# Exploring a minibinder for an Enterococcus helix-turn-helix protein

The target is the helix-turn-helix conjugative transposon-like domain-containing protein from Enterococcus.

Target sequence: MSEILDYPNPLLPSQVIVLAANGDRIAVQSVLDYYQKYILKLSLRKGYDENRESITYVDELIRRRLESKLIDKILSFDTTR

Starting binder sequence: MSKFKKILNKQKKLIKEYEKALDDEEKIKEVKEKLKEAYSEAEEMKPEYLAIEKGEIKKEKITQKEKDLFLPYFLLIALILQ

All structures and binding effects here are model predictions, and experiments might show something different.

## Trial 1

Problem: What happens when the starting binder takes Y18F and E19Y in helix 1, together with Y73E in helix 3?

Solution: The combination is expected to reduce affinity. Originally, binder Y18 grazes target L42, binder E19 lies near the like-charged target D6, and binder Y73 rests against target P8. The variant cannot be placed reliably on the target, so its contacts are unknown and no single mutation can be blamed. The starting binder remains the template, the best design so far.

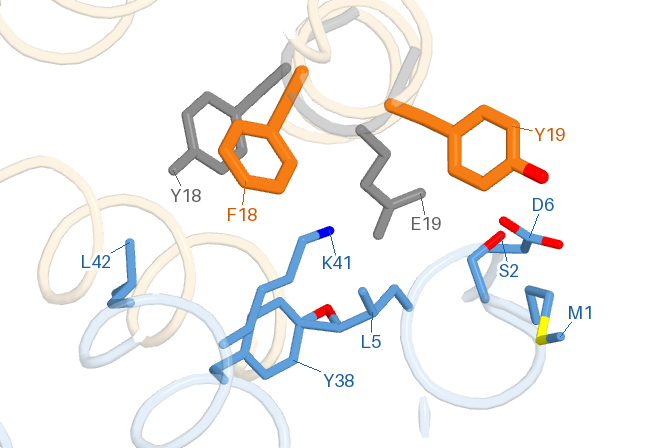
E19Y and Y18F, overlaid on the earlier pose, with old side chains gray, new ones orange and target residues, including D6, Y38, K41 and L42, blue. The close-ups each come from a single predicted structure, whose polar contacts are dashed; only those that persist from model to model count as bonds in the text.

## Trial 2

Problem: How does P72N, in helix 3, affect the binder?

Solution: It is expected to enhance affinity. The proline leans on target I17 and forms a backbone hydrogen bond to target Y35. Asparagine keeps that bond and adds others to target Y34 and the backbone of target L12, suggesting that this spot suits a small polar amide. Binder Q64 and D68 also gain hydrogen bonds to target S14. P72N enters the template.

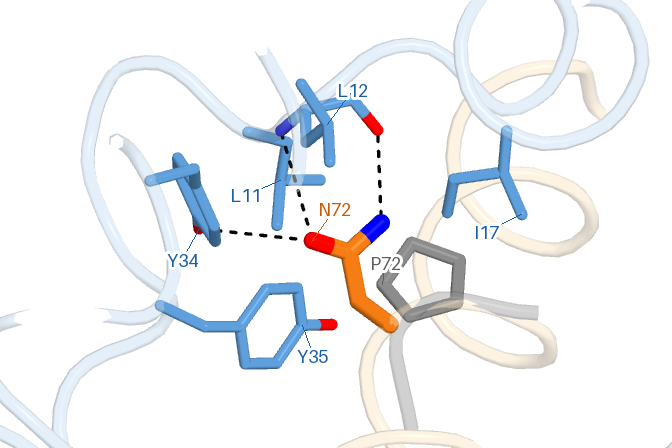
P72N with target L12, I17, Y34 and Y35.

## Trial 3

Problem: What does Q82I do at the binder's C-terminus?

Solution: Reduced affinity is expected, so the template keeps Q82. Both side chains lie against target L66 and K69, and binder N72 gains packing with target L12. These contacts do not explain the decline.

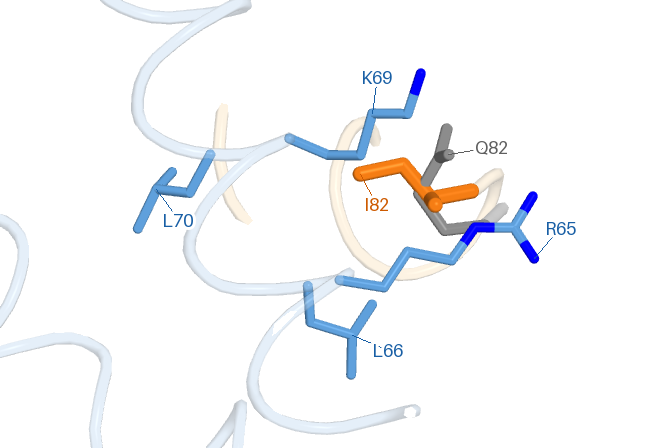
Q82I beside target R65, L66, K69 and L70.

## Trial 4

Problem: What follows from D68L, which removes a charge from helix 3?

Solution: This mutation is expected to reduce affinity. Aspartate sits against target L11 and P13 and hydrogen-bonds to both the backbone and side chain of target S14. Leucine touches the same residues but cannot form those bonds, and binder E53 and Q64 lose theirs to S14 too. The cost probably comes from dismantling this polar network. D68 stays.

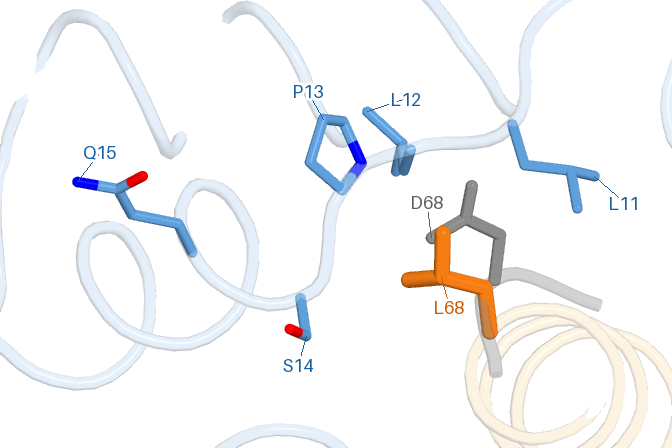
D68L with target L11, P13 and S14.

## Trial 5

Problem: How does the design fare with L50F in helix 2?

Solution: The aromatic replacement is expected to enhance affinity. Leucine and phenylalanine both contact target F77, but the broader ring may fit it more snugly. Elsewhere, binder E43 gains a salt bridge to target K73 and binder N72 packs against target L12, while binder D23 loses its bridge to target K46. L50F is carried forward.

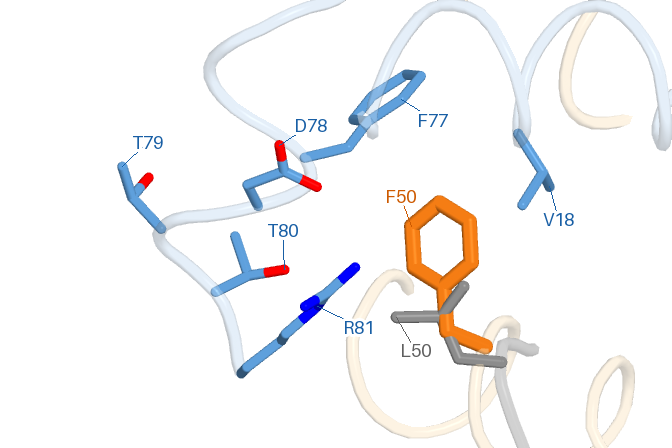
L50F near target V18, F77 and T79.

## Trial 6

Problem: What if F50Y adds a hydroxyl to that ring?

Solution: A large reduction in affinity is expected. Tyrosine lies against target D78 instead of F77, and binder N72 loses its hydrogen bond to target Y34, although binder D23 regains its bridge to target K46. The hydroxyl may be hard to accommodate in this nonpolar spot, displacing the ring. The template retains F50.

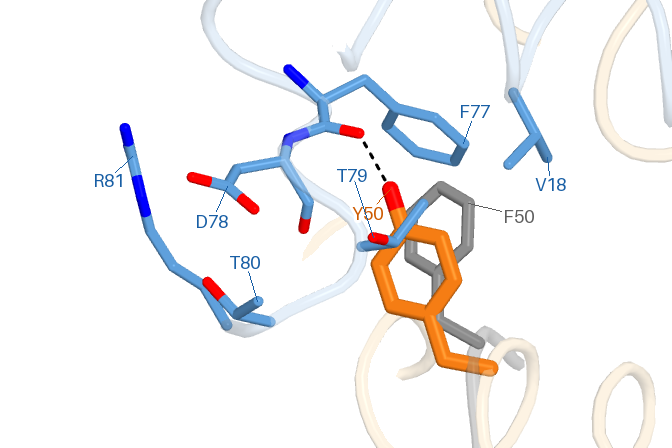
F50Y near target V18, F77 and D78.

## Trial 7

Problem: Does L22F, in the loop after helix 1, alter binding?

Solution: Affinity is expected to stay about the same. Neither side chain holds a lasting contact with the target, which probably leaves the ring little to contribute. A hydrogen bond appears between binder K54 and the backbone of target T79 without evident benefit. L22 is kept.

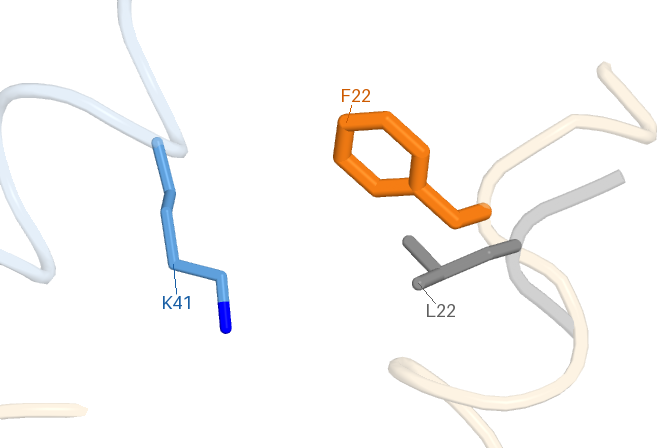
L22F with target K41.

## Trial 8

Problem: What is the effect of L76F in helix 3?

Solution: It is expected to reduce affinity sharply. Leucine rests on target Y38, whereas phenylalanine also reaches target Y7, Y35 and L42. Meanwhile, binder N72 loses its hydrogen bond to target Y34. The bulky ring may act as a wedge, touching more of the target while disturbing the neighboring fit. L76 remains.

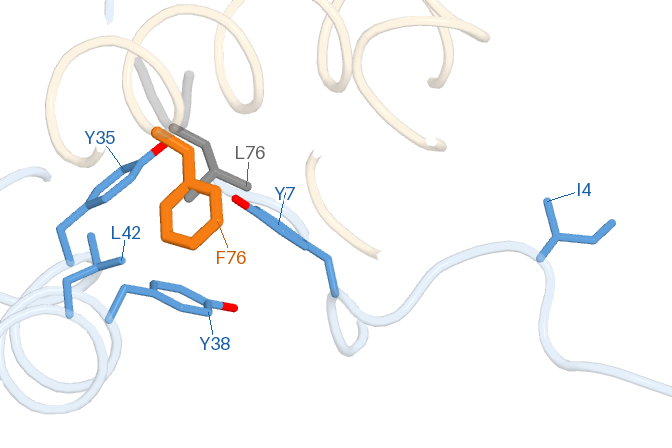
L76F among target Y7, Y35, Y38 and L42.

## Trial 9

Problem: What comes of K16N in helix 1?

Solution: Little change in affinity is expected. Lysine has no consistent partner, while asparagine hydrogen-bonds to target E3, and binder K54 again bonds to the backbone of target T79. Such bonds near the ends of the target chain may do little more than replace bonds to water. The template keeps K16.

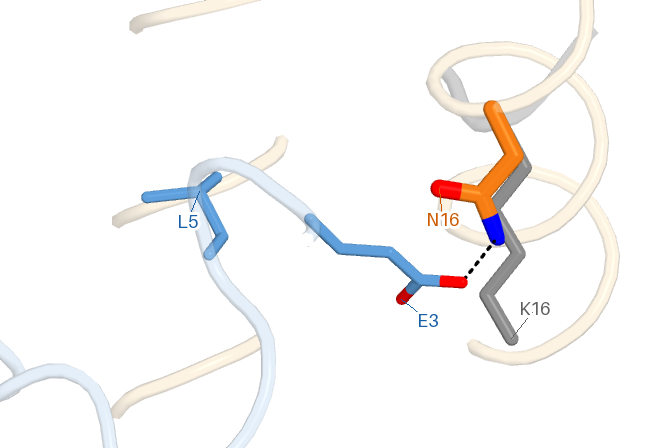
K16N beside target E3 and L5.

## Trial 10

Problem: What happens when Y18F and E19F in helix 1 are combined with L69K in helix 3?

Solution: Together they are expected to enhance affinity. Binder position 18 still touches target L42, and position 69 still touches target L11. Binder position 19 keeps its contact with target I4 but trades a salt bridge to target K41 for packing against target Y38, K41 and L42. That wider nonpolar coverage is a plausible cause, though no mutation is tested alone and contacts also shift elsewhere. All three join the template.

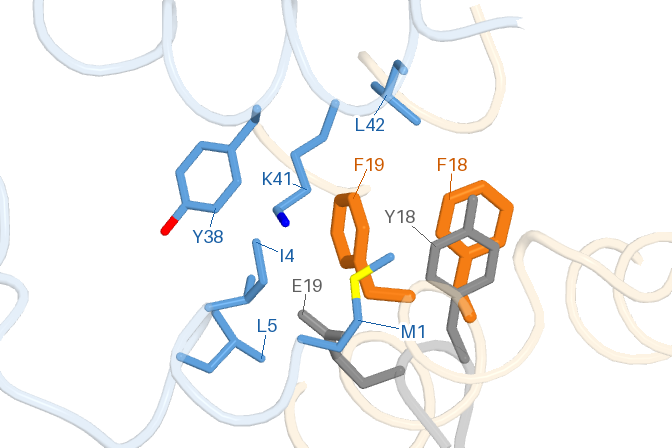
E19F and Y18F with target I4, Y38, K41 and L42.

## Trial 11

Problem: How does the binder respond to the loop mutation L22I?

Solution: It is expected to leave affinity essentially unchanged. Leucine and isoleucine each only brush target K41, consistent with a position at the fringe of the interface. L22 stays.

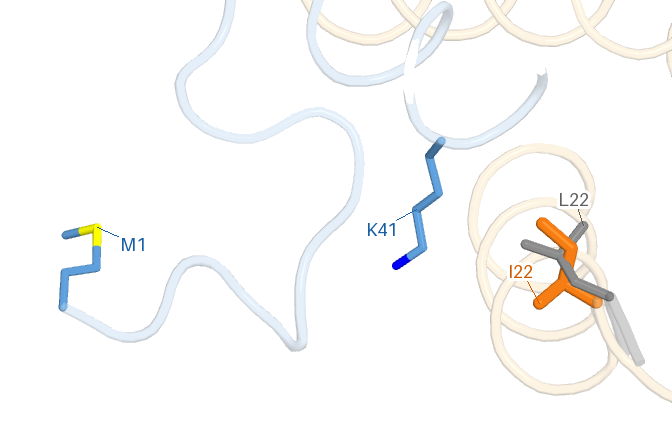
L22I near target M1 and K41.

## Trial 12

Problem: What does L79Q do near the end of helix 3?

Solution: Affinity is expected to be greatly reduced. Leucine nestles among target I39, L42 and L66. With glutamine the binder shifts position, bringing that side chain against target I17 and F77 and breaking the bond between binder N72 and target Y34. A polar amide probably suits the original hydrophobic patch poorly. The template is unchanged.

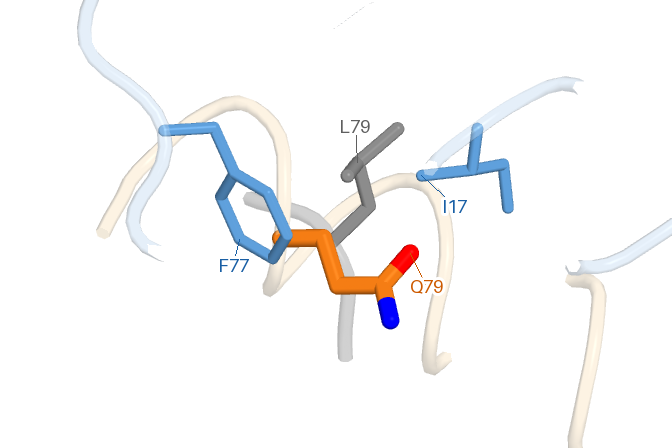
L79Q with target I17 and F77, the old binder overlaid on the new pose.

## Trial 13

Problem: And what of L79A, a small nonpolar residue at the same position?

Solution: This too is expected to reduce affinity greatly. Alanine only skims target L66 and L70, giving up leucine's packing with target I39 and L42. Taken with L79Q, this suggests the site needs both hydrophobicity and enough bulk to fill it. L79 is retained.

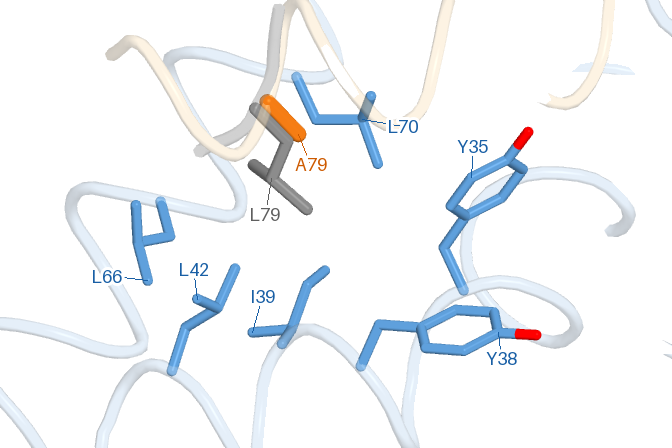
L79A among target I39, L42, L66 and L70.

## Trial 14

Problem: How does K46M, in the binder's helix 2, turn out?

Solution: Enhanced affinity is expected. Lysine contacts target F77 and R81 and hydrogen-bonds to the backbone of target D78. Methionine keeps only the F77 contact, but an uncharged, flexible chain may be a better neighbor for that ring. Among other shifts, binder E53 gains a hydrogen bond to target S14 and binder F74 meets target K73, while binder F19 leaves target Y38. K46M becomes part of the template.

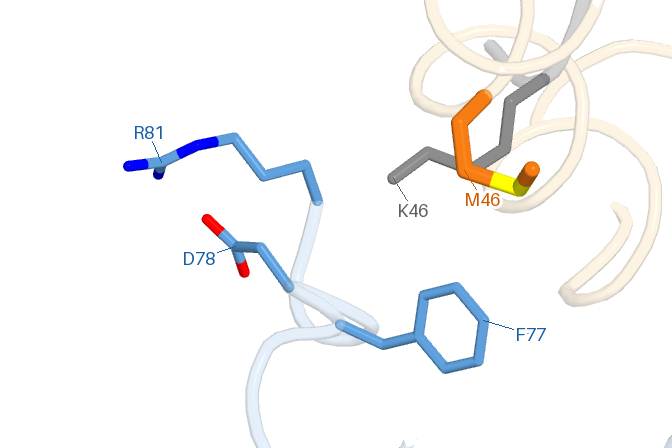
K46M beside target F77, D78 and R81.

## Trial 15

Problem: What if L71R places a positive charge in helix 3?

Solution: The mutation is expected to reduce affinity. Arginine preserves leucine's packing with target S14, I17 and F77, adding a hydrogen bond to S14 and a salt bridge to target D78. However, binder E53 and Q64 lose their bonds to target S14, and binder E43 loses its bridge to target K73. These losses may outweigh the gains. L71 stays.

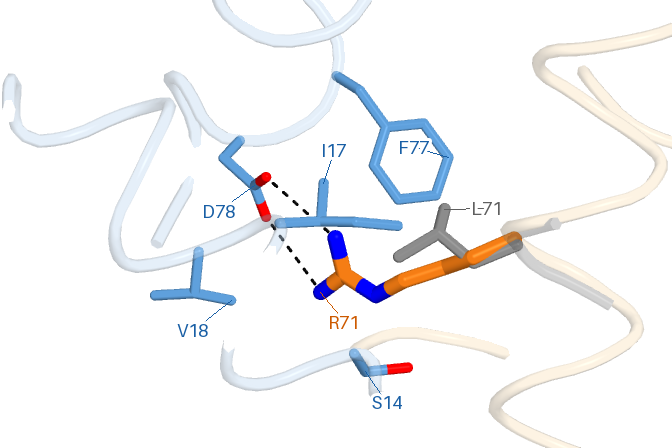
L71R with target S14, I17, F77 and D78.

## Trial 16

Problem: How does L71I compare with the template?

Solution: Similar affinity is expected. Isoleucine covers target S14, I17 and F77 as leucine does, so either aliphatic shape seems acceptable, even though binder F19 loses contact with target L42. The mutation is not carried forward.

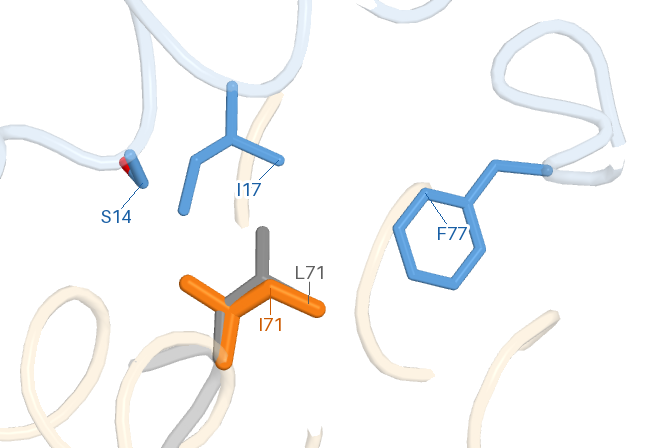
L71I against target S14, I17 and F77.

## Trial 17

Problem: What results from F50A in helix 2?

Solution: Removing the ring is expected to reduce affinity. Phenylalanine spans target V18, F77 and T79, while alanine scarcely reaches T79, probably leaving that surface uncovered. The salt bridge from binder E43 to target K73 also disappears. F50 remains.

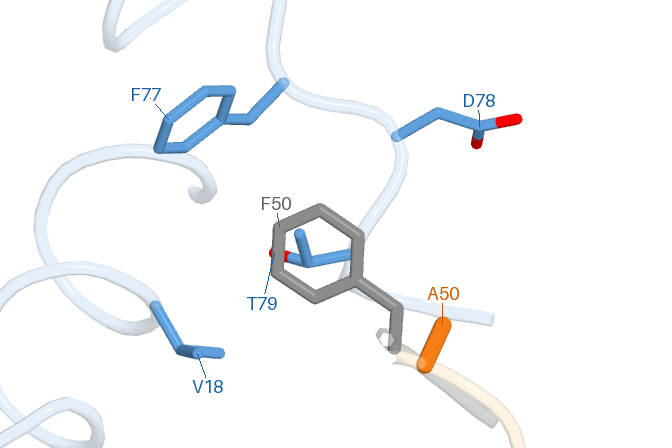
F50A near target V18, F77 and T79.

## Trial 18

Problem: What does L76I bring to helix 3?

Solution: Affinity is expected to hold roughly steady. Isoleucine maintains leucine's contact with target Y38 and adds target Y35. Being the same size as leucine, it presumably avoids the crowding suspected for phenylalanine. The template keeps L76.

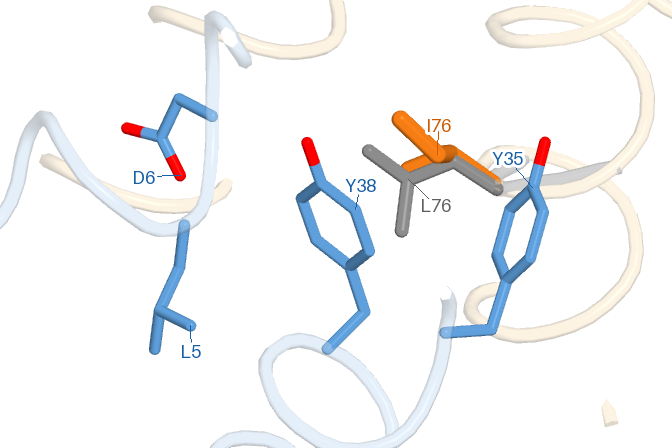
L76I beside target Y35 and Y38.

## Trial 19

Problem: What happens with F18T in helix 1 plus K69I and N72W in helix 3?

Solution: The set is expected to reduce affinity severely. Binder T18 lacks the ring's contact with target L42, while binder I69 touches target Y7 as well as L11. Binder W72 spreads over target Y7, P8, L12, Y34, Y35 and Y38 and bonds to the backbone of target D6, but forfeits asparagine's hydrogen bonds to L12 and Y34. That loss may matter most, though the three effects cannot be separated. None is adopted.

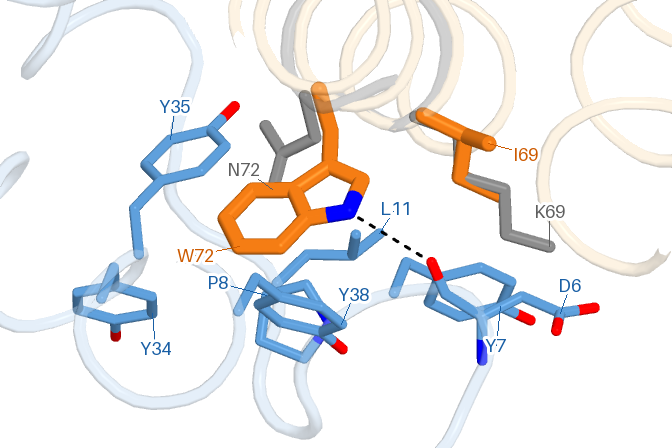
N72W and K69I with target D6, Y7, L11, Y34, Y35 and Y38.

## What this target wants from a binder

The best design overall is the template from trial 14, carrying Y18F, E19F, K46M, L50F, L69K and P72N. Its interface is predicted with confidence, and its mutations are together expected to enhance affinity greatly over the start.

Final binder sequence: MSKFKKILNKQKKLIKEFFKALDDEEKIKEVKEKLKEAYSEAEEMMPEYFAIEKGEIKKEKITQKEKDKFLNYFLLIALILQ

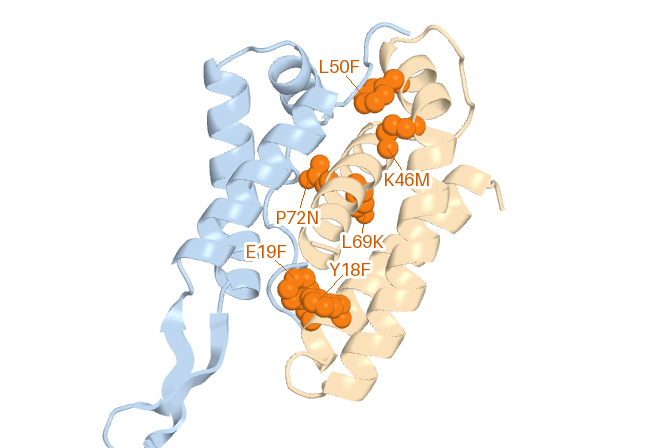
The whole final complex, with the target pale blue, the binder pale orange and side chains that differ from the start as orange spheres.

The predictions favor an interface built around binder helix 3, with a polar part and a nonpolar part. In the polar part, binder D68 hydrogen-bonds to target S14, supported by binder E53 and Q64, while binder N72 links target Y34 with the backbone of target L12. Loss of the Y34 bond accompanies most of the largest predicted setbacks, although it may be a symptom of poor fit as much as a cause.

In the nonpolar part, the predictions favor medium-sized aliphatic side chains: leucine or isoleucine at binder positions 71 and 76, and leucine at 79. Binder L75 also packs widely, but is never varied. On helix 2, M46 and F50 are preferred beside target F77. On helix 1, F18 and F19 cover target L42, though they are supported only as a group with K69. Binder positions 16 and 22 appear indifferent to the mutations tried.

The predictions argue against shrinking binder position 50 or 79, adding a hydroxyl at 50 or an amide at 79, and placing phenylalanine at 76, arginine at 71, leucine at 68 or isoleucine at 82. Extra contacts alone are a poor guide: the favored designs cover the target's hydrophobic patches while keeping the neighboring hydrogen bonds intact.